# Substitutions in a minibinder against a TetR family regulator

The binder covers a patch of short helices and connecting loops in the N-terminal part of its target, a TetR family transcriptional regulator from Actinomycetes. It is a 70-residue minibinder that meets this surface with two helices. All structures and binding calls here come from computation, with no experimental measurement behind them.

Target: MATKESVTEPHRLTPKGRATRERIVATAAQLMYDHGVAATSPGDVQKAAGVGASQMYHYFQDKEALIRAVIAHRVQALLATLGGLDSMEGLRAWRDFVVDTQRQRNCAGGCPLGSLVGELAEPFPDCRADLVAGFDQWEAAIREGLQAMWDRGELRRKANPDRLATVLLAAVEGGMLLAQVRRDPAPLETALDDVLDRIEDLRPRRAPAGQ

Starting design: MTLQELLESYEEQTEIFEFFQGRLEYHANKVRENPGNQDAKDMVILILFAMIETLEAMEKLAKQIIKKLQ

Predicted structure:
């Protein structure tokens, strides 16, 4: 199955090869989320994905390459959930989505992206760089939503979308960490609701007569 | 498959086996340098399974070649 020429970049694969690679990555992402990166071998992933060992090596020639693909997979999944952050209704819907997702898992596993920082940031510099890029994209999605609200006059001029985005990202990550360790979504709810209450307080209270 | 196609397929498998021998040596050297390197040990195991798959393919082709020669 594998040849020297079969070790290729994702963009050089056939549609069938890309689908197989994606199945391997999705399997790895789930196993690593459930058991941790250190406890998940490429062989574990190979068996769970139902691929041959030479097939597995064809797509991933070391564990770090597999881990980087898992990071990209989790970033893509995260960004797909970040619609509608340009209104208070959208921000509250996102808050409910995050909290409900944690409840459904009994707060096990924590943030799919944030949980990787503790395991990977020190031993794997390239993985750390990928995580930085992922969090930057997350923060940018929040900032852009808040900026759109600010541009439309839905936030008072003193509101700072850049600062609020950083605080909201920190609140969701810290909240998920505490929810995970306590098996209790209350810290996550508290952190998110406090920031959303601050954003709500930065809305115009009432349009003045004549505006 | 023709006999010629079977012989060519067999040669392709020997080349794949030799490739994995080199990859095995690379990762095995990492284990020798650091016996605590679990990631390298895991790669050695995966590569050994890949080599077993290759040997199984060669066995199947060898049987087909023998059948063509009889």
């Amino acid at each position: 199955m594998a040849t020297k020429e079969s070790v290729t970049e994702p963009h050089r694969l056939t549609p069938k090869g890309r689908a197989t690679r994606e199945r391997i990555v999705a399997t790895a992402a789930q196993l690593m989320y459930d058991h941790g990166v250190a406890a998940t071998s490429p062989g574990d992933v190979q068996k769970a994905a139902g691929v041959g060992a030479s097939q597995m090596y064809h797509y991933f020639q070391d564990k770090e390459a597999l881990i980087r693909a898992v990071i990209a997979h989790r970033v893509q999944a995260l960004l797909a959930t970040l619609g509608g952050l340009d209104s208070m209704e959208g921000l509250r819907a996102w808050r409910d989505f995050v909290v409900d997702t944690q409840r459904q898992r009994n707060c096990a596993g924590g943030c799919p992206l944030g949980s990787l920082v503790g395991e990977l940031a020190e031993p794997f510099p390239d993985c750390r760089a990928d995580l930085v890029a992922g969090f930057d994209q997350w923060e940018a999605a929040i900032r852009e939503g808040l900026q759109a609200m600010w541009d439309r006059g839905e936030l008072r001029r003193k509101a700072n979308p850049d600062r609020l985005a950083t605080v909201l990202l920190a609140a969701v990550e810290g909240g998920m960490l505490l929810a995970q360790v306590r098996r209790d979504p209350a810290p996550l709810e508290t952190a998110l609701d406090d920031v959303l209450d601050r954003i709500e307080d930065l809305r115009p209270r009432r349009a003045p007569a004549g505006q | 498959m023709t006999l010629q196609e079977l012989l060519e397929s067999y040669e392709e498998q020997t080349e794949i086996f030799e490739f994995f021998q080199g990859r095995l040596e690379y990762h095995a050297n990492k284990v020798r340098e650091n016996p605590g390197n679990q990631d390298a040990k895991d790669m050695v195991i995966l590569i050994l399974f890949a080599m077993i798959e290759t040997l199984e393919a060669m066995e199947k082709l060898a049987k087909q070649i023998i059948k063509k020669l009889q």

Substitutions are always in the binder. Each design is compared with the parent, the best design up to that point.

## The two helices at target Y57 and A53

Design 1 is R23W. On helix 1, R23 lies against target Y57 and hydrogen-bonds to it. Predicted binding after the substitution is sharply reduced, and no reliable pose emerges. A rigid indole may not fit where a flexible polar chain does.

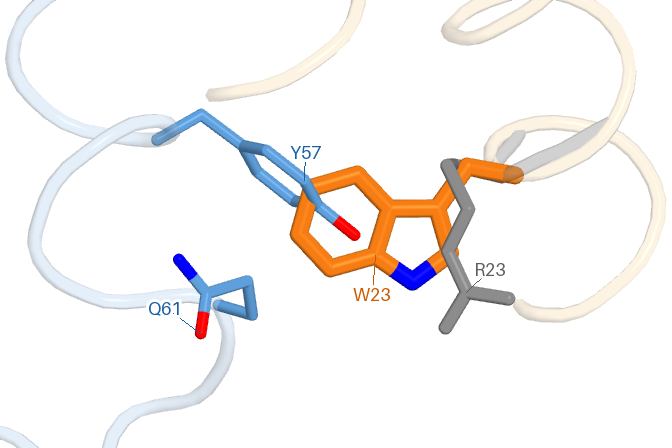
R23W overlaid on the parent's pose near target Y57 and Q61, with the old side chain gray, the new one orange and target residues blue. Dashes in these pictures mark polar contacts in a single prediction; the text follows the consensus of the predictions, so the two can differ.

Design 2 is L46E. On helix 2, L46 nestles among target Q46, A53, M56 and Y57. The modelled interface is much worse than the parent's, with no dependable placement. Burying a carboxylate among largely nonpolar neighbours is probably costly.

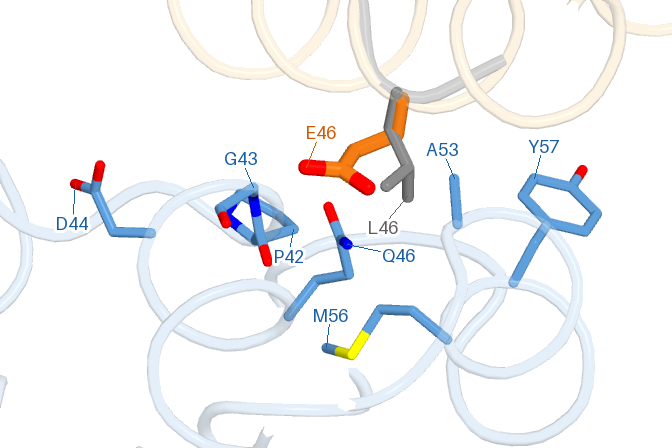
L46E overlaid on the parent's pose near target Q46, A53, M56 and Y57.

Design 3 is F19M/F20W/E53I. F19 touches target K4 and Y57, and F20 touches S54 and Y57. Binder E53 rests on target G52 and A53, hydrogen-bonding to the backbone of A53 and S54 and to the serine itself. The predicted call is a large loss of binding, and the pose is uncertain. Isoleucine cannot make those bonds, though the aromatic changes may also contribute.

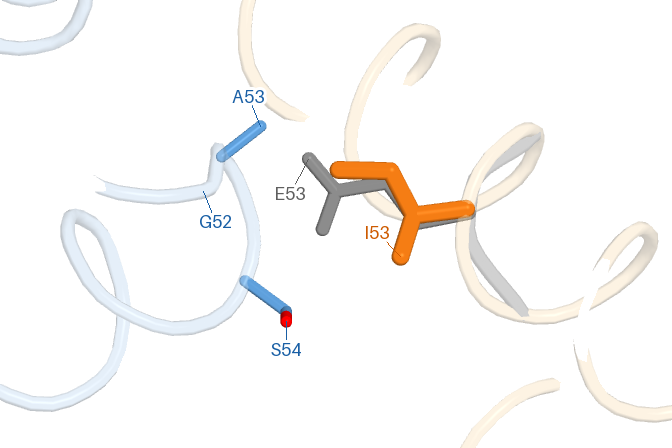
E53I overlaid on the parent's pose near target G52, A53 and S54.

Design 4 is L46Y, at the leucine between target Q46, A53, M56 and Y57. Computed binding drops steeply, leaving no trustworthy complex. Together with L46E, this suggests a site that limits both bulk and polarity.

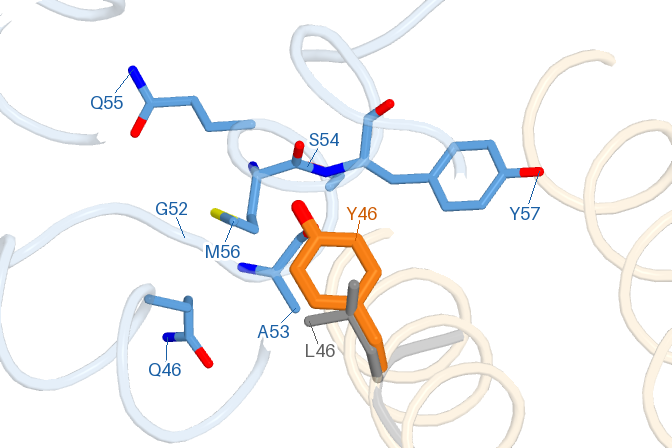
L46Y overlaid on the parent's pose near target Q46, A53, M56 and Y57.

Design 5 is E53A, which trims the glutamate bonded to target A53 and S54. The predicted interface is far poorer than the parent's, and no pose is convincing. This isolates the glutamate, whose carboxylate plausibly caps exposed backbone NH groups at the start of a target helix.

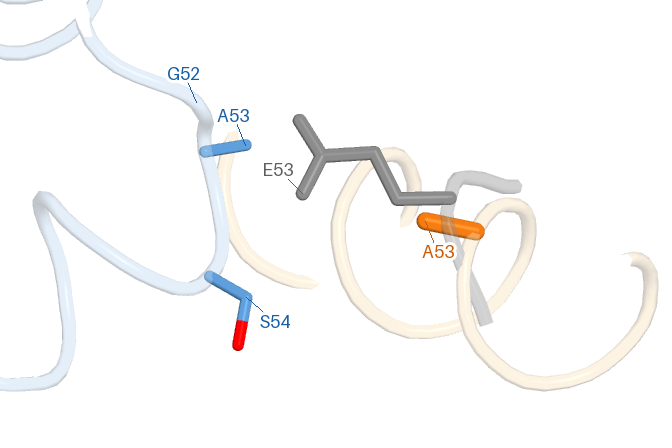
E53A beside target G52, A53 and S54.

## The edge near target S41 and K63

Design 6 is D42F. Binder D42 sits against target S41. The prediction is much weaker binding, without a settled pose. A phenyl ring may be too large or too nonpolar for this spot.

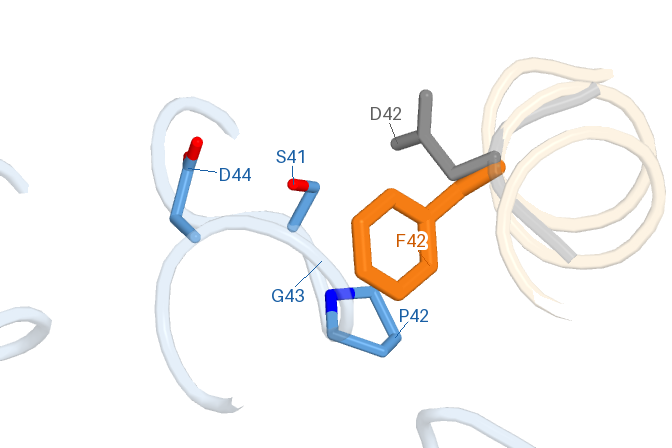
D42F overlaid on the parent's pose near target S41, P42, G43 and D44.

Design 7 is I16V/D39Q/F49L. I16 touches target A2, D39 forms a salt bridge with target K63, and F49 grazes target A53. Modelled binding falls heavily, and the binder cannot be placed reliably. Losing the charge pair is a plausible cause, but its effect cannot be separated from the other two changes.

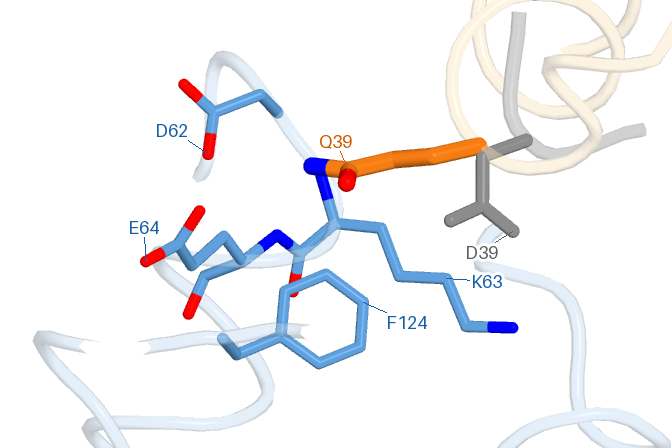
D39Q beside target D62, K63, E64 and F124.

## Helix 1 and its neighbours

Design 8 is R23E, reversing the charge of the residue that packs on and hydrogen-bonds to target Y57. The predicted interface is better than the parent's, and this design becomes the parent. E23 keeps both interactions, binder H27 gains a hydrogen bond to Y57, and F19 reaches target M1. Glutamate, shorter than arginine and slimmer than tryptophan, may leave room for H27 to engage the tyrosine.

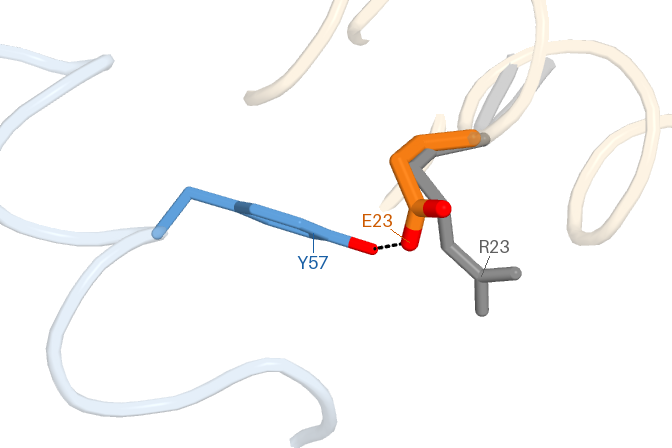
R23E beside target Y57.

Design 9 is S9D/Q13F. Neither original residue has a lasting contact with the target. The computed call is reduced binding. The new residues make no steady contact either, so the contacts leave this result unexplained.

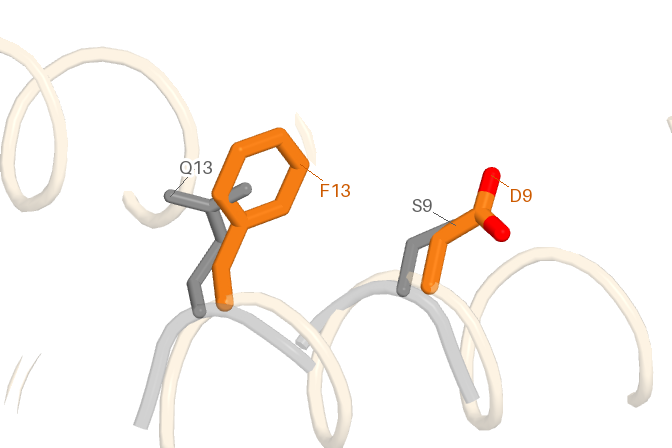
S9D/Q13F, with no target residue close enough to draw.

Design 10 is H27N. H27 hydrogen-bonds to target Y57 and to the backbone of Q61. Predicted binding after the substitution is weaker. N27 only brushes Y57, and binder L46 loses its packing on that ring. Asparagine seems too short to maintain the histidine's bonds.

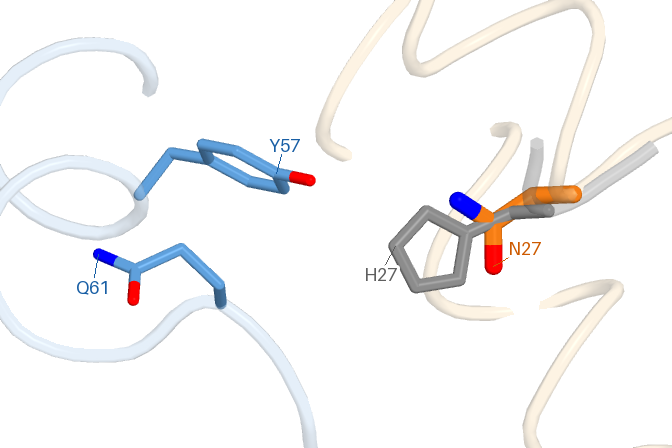
H27N beside target Y57 and Q61.

Design 11 is E18K/E23R/F49N. E18 has no steady target contact, E23 packs on and bonds to target Y57, and F49 grazes target A53. The modelled interface is worse than the parent's. R23 still engages Y57, K18 stays free and N49 barely reaches A53. However, the H27–Y57 bond and the F19–M1 contact gained in design 8 disappear, which points to the returning arginine without isolating it.

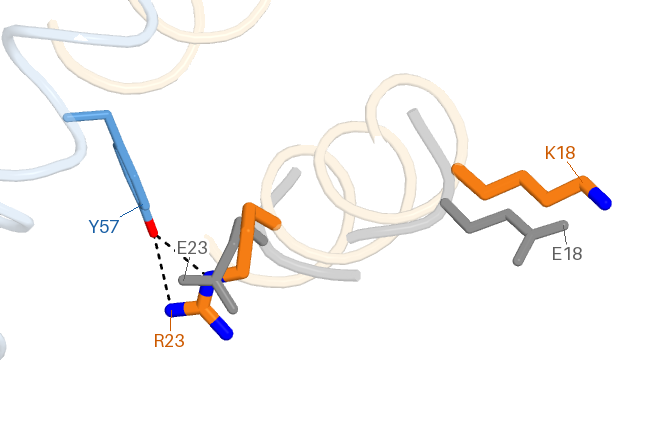
E23R and E18K, with target Y57.

## Packing across both helices

Design 12 is Q13F/I47V/T54I. I47 packs against target Y57, while Q13 and T54 have no regular contact with the target. The predicted call is stronger binding, and all three substitutions pass into the new parent. V47 still meets Y57, and F13 and I54 stay off the target. Binder E53 picks up hydrogen bonding to target S54, as also seen in the starting design, while F19 leaves M1. The helices may settle differently, but no single substitution can take the credit.

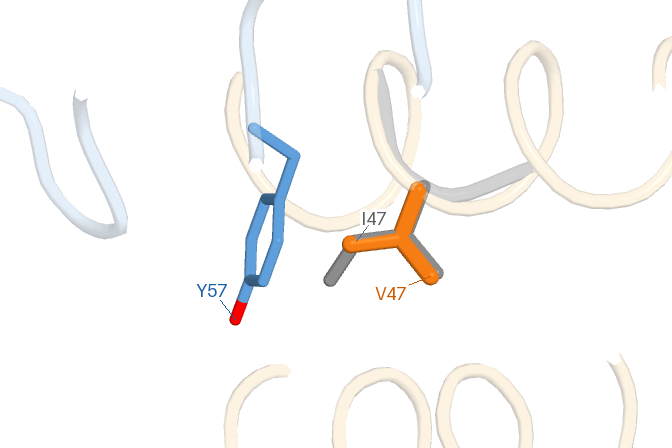
I47V beside target Y57.

Design 13 is D42W/L46R. D42 touches target S41, and L46 now touches target Q46, A53 and M56. Computed binding is greatly reduced. The pose shifts, neither new residue holds a contact, and binder E23 and H27 lose their bonds to Y57. Binder E12 instead meets target K16, G17 and T20. As with earlier variants at these positions, bulk or buried charge probably disrupts the fit.

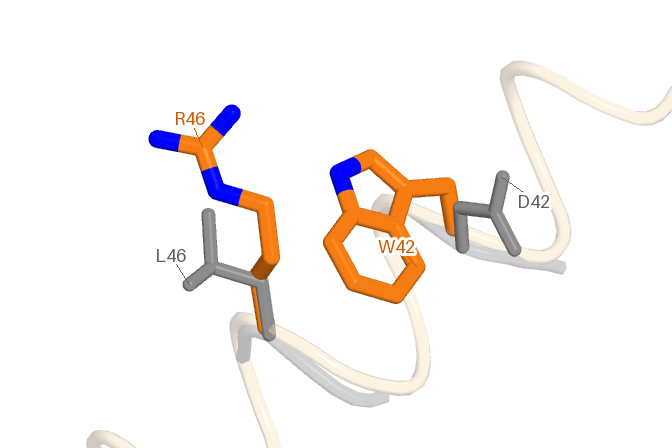
L46R and D42W, with the parent binder overlaid on the new pose and no target residue close enough to draw.

Design 14 is F19D/E23Q/E53N. F19 and E23 both lie on target Y57, E23 with a hydrogen bond, and E53 bonds to target A53 and S54. The predicted interface is far worse than the parent's, with no credible pose. Given E53A, losing that glutamate may be enough, although the packing on Y57 is changed too.

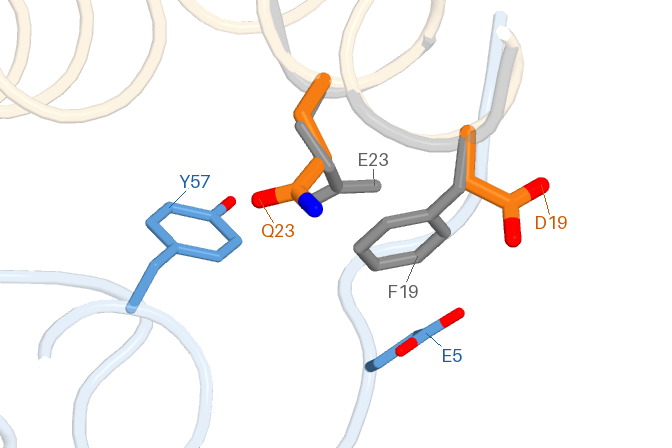
E23Q and F19D overlaid on the parent's pose near target E5 and Y57.

## The loop after target Y57

Design 15 is Y26K/H27W. Y26 makes no steady target contact. H27 packs on target Y57 and hydrogen-bonds to it and to the Q61 backbone. The prediction is improved binding, and the pair is carried forward. W27 keeps a bond to Y57 and packs on target D62, while the Q61 bond and binder M43's contact with Q61 are lost. K26 remains off the target. A ring with a hydrogen-bonding nitrogen seems to suit position 27 better than asparagine does, though Y26K may share in the gain.

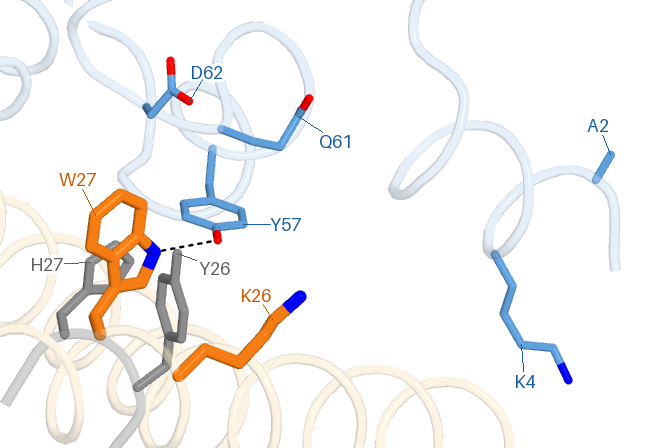
H27W and Y26K, with target K4, Y57, Q61 and D62.

Design 16 is M43Y. M43 lies against target P42, Y57 and D62. Modelled binding is essentially unchanged, so the parent stays. Y43 keeps those neighbours, adds target Q61 and K63, and hydrogen-bonds to the backbone of F60 and D62. Binder D42 and L46 also reach P42, and L46 regains Y57. The cost of burying a hydroxyl may offset these extra contacts.

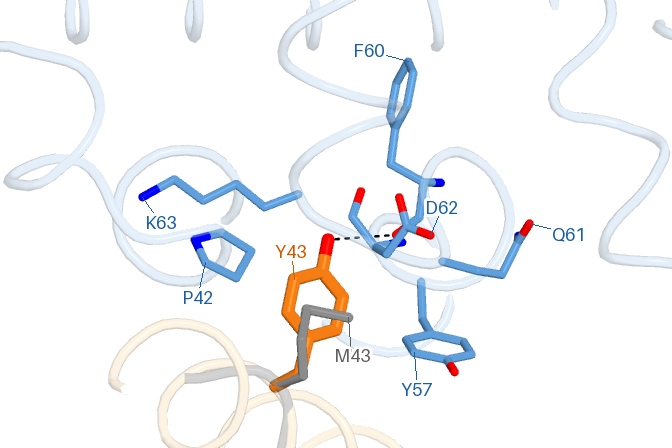
M43Y beside target P42, Y57, F60, Q61, D62 and K63.

## The flank of helix 1 and the patch at target S54

Design 17 is E15Q, at a position with no persistent target contact. The predicted interface is about equal to the parent's, and the substitution is not kept. Q15 also stays clear of the target, so this charge probably matters little.

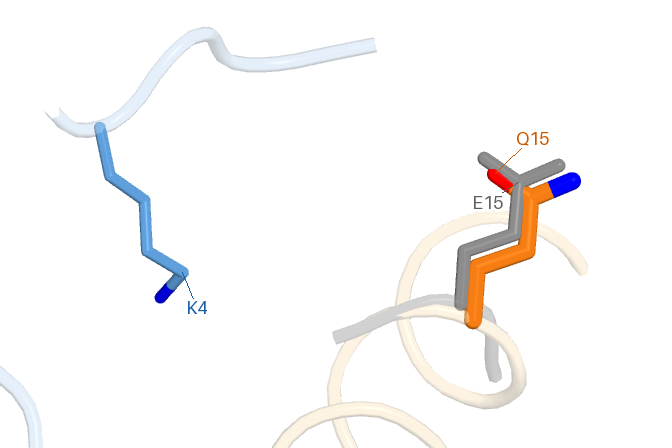
E15Q with target K4.

Design 18 is F20L/F49T/A50N. F20 packs on target S54 and Y57, F49 grazed target A53 in earlier designs, and A50 sits against A53 and S54. The computed call is a large loss of binding, with no reliable pose. Asparagine may crowd the alanine's space and leucine may cover less than the ring, but the three effects are not separated.

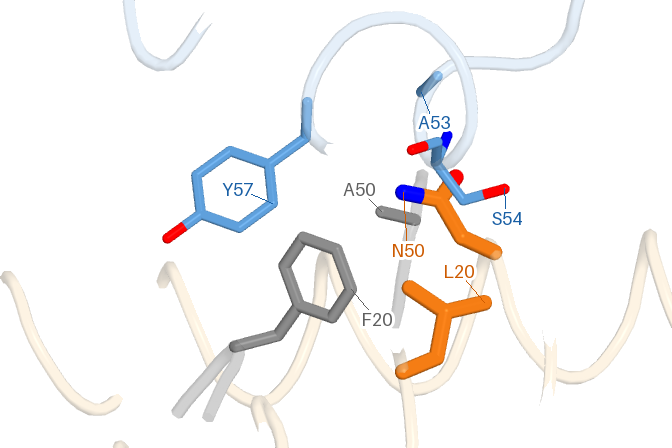
A50N and F20L overlaid on the parent's pose near target A53, S54 and Y57.

## What this surface asks of a binder

The best design overall is design 15, which carries Q13F/R23E/Y26K/H27W/I47V/T54I. Its modelled interface is confident, and its predicted binding is far better than the starting design's.

Final design: MTLQELLESYEEFTEIFEFFQGELEKWANKVRENPGNQDAKDMVILVLFAMIEILEAMEKLAKQIIKKLQ

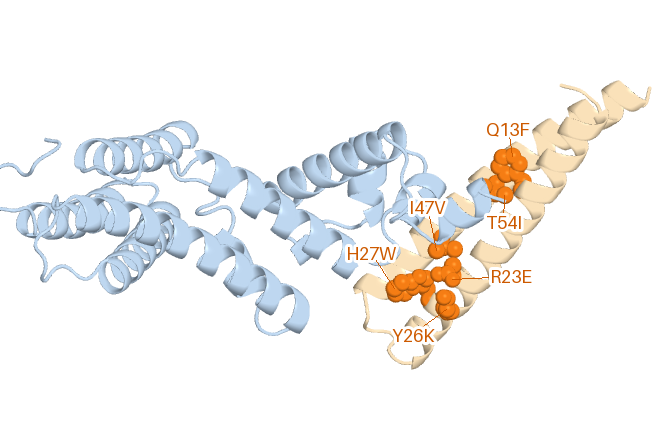
The final complex, with the target pale blue, the binder pale orange and side chains that differ from the start as orange spheres.

The predictions favor surrounding target Y57 with both packing and hydrogen bonds. Binder F19, F20, M43 and V47 supply nonpolar surface, and tyrosine serves about as well at 43. Glutamate is preferred at 23, and a hydrogen-bonding ring at 27.

On helix 2, they favor leucine at 46 against target A53 and M56, glutamate at 53 for the backbone of target A53 and S54, and a small polar residue such as aspartate at 42. The D39 salt bridge to target K63 and the small A50 also look worth keeping, though these, like F19 and F20, were changed only in combinations.

The predictions argue against large aromatics at 23, 42 and 46, charge at 46, asparagine at 27, and removing the carboxylate at 53. They also show that added contacts need not strengthen the modelled interface.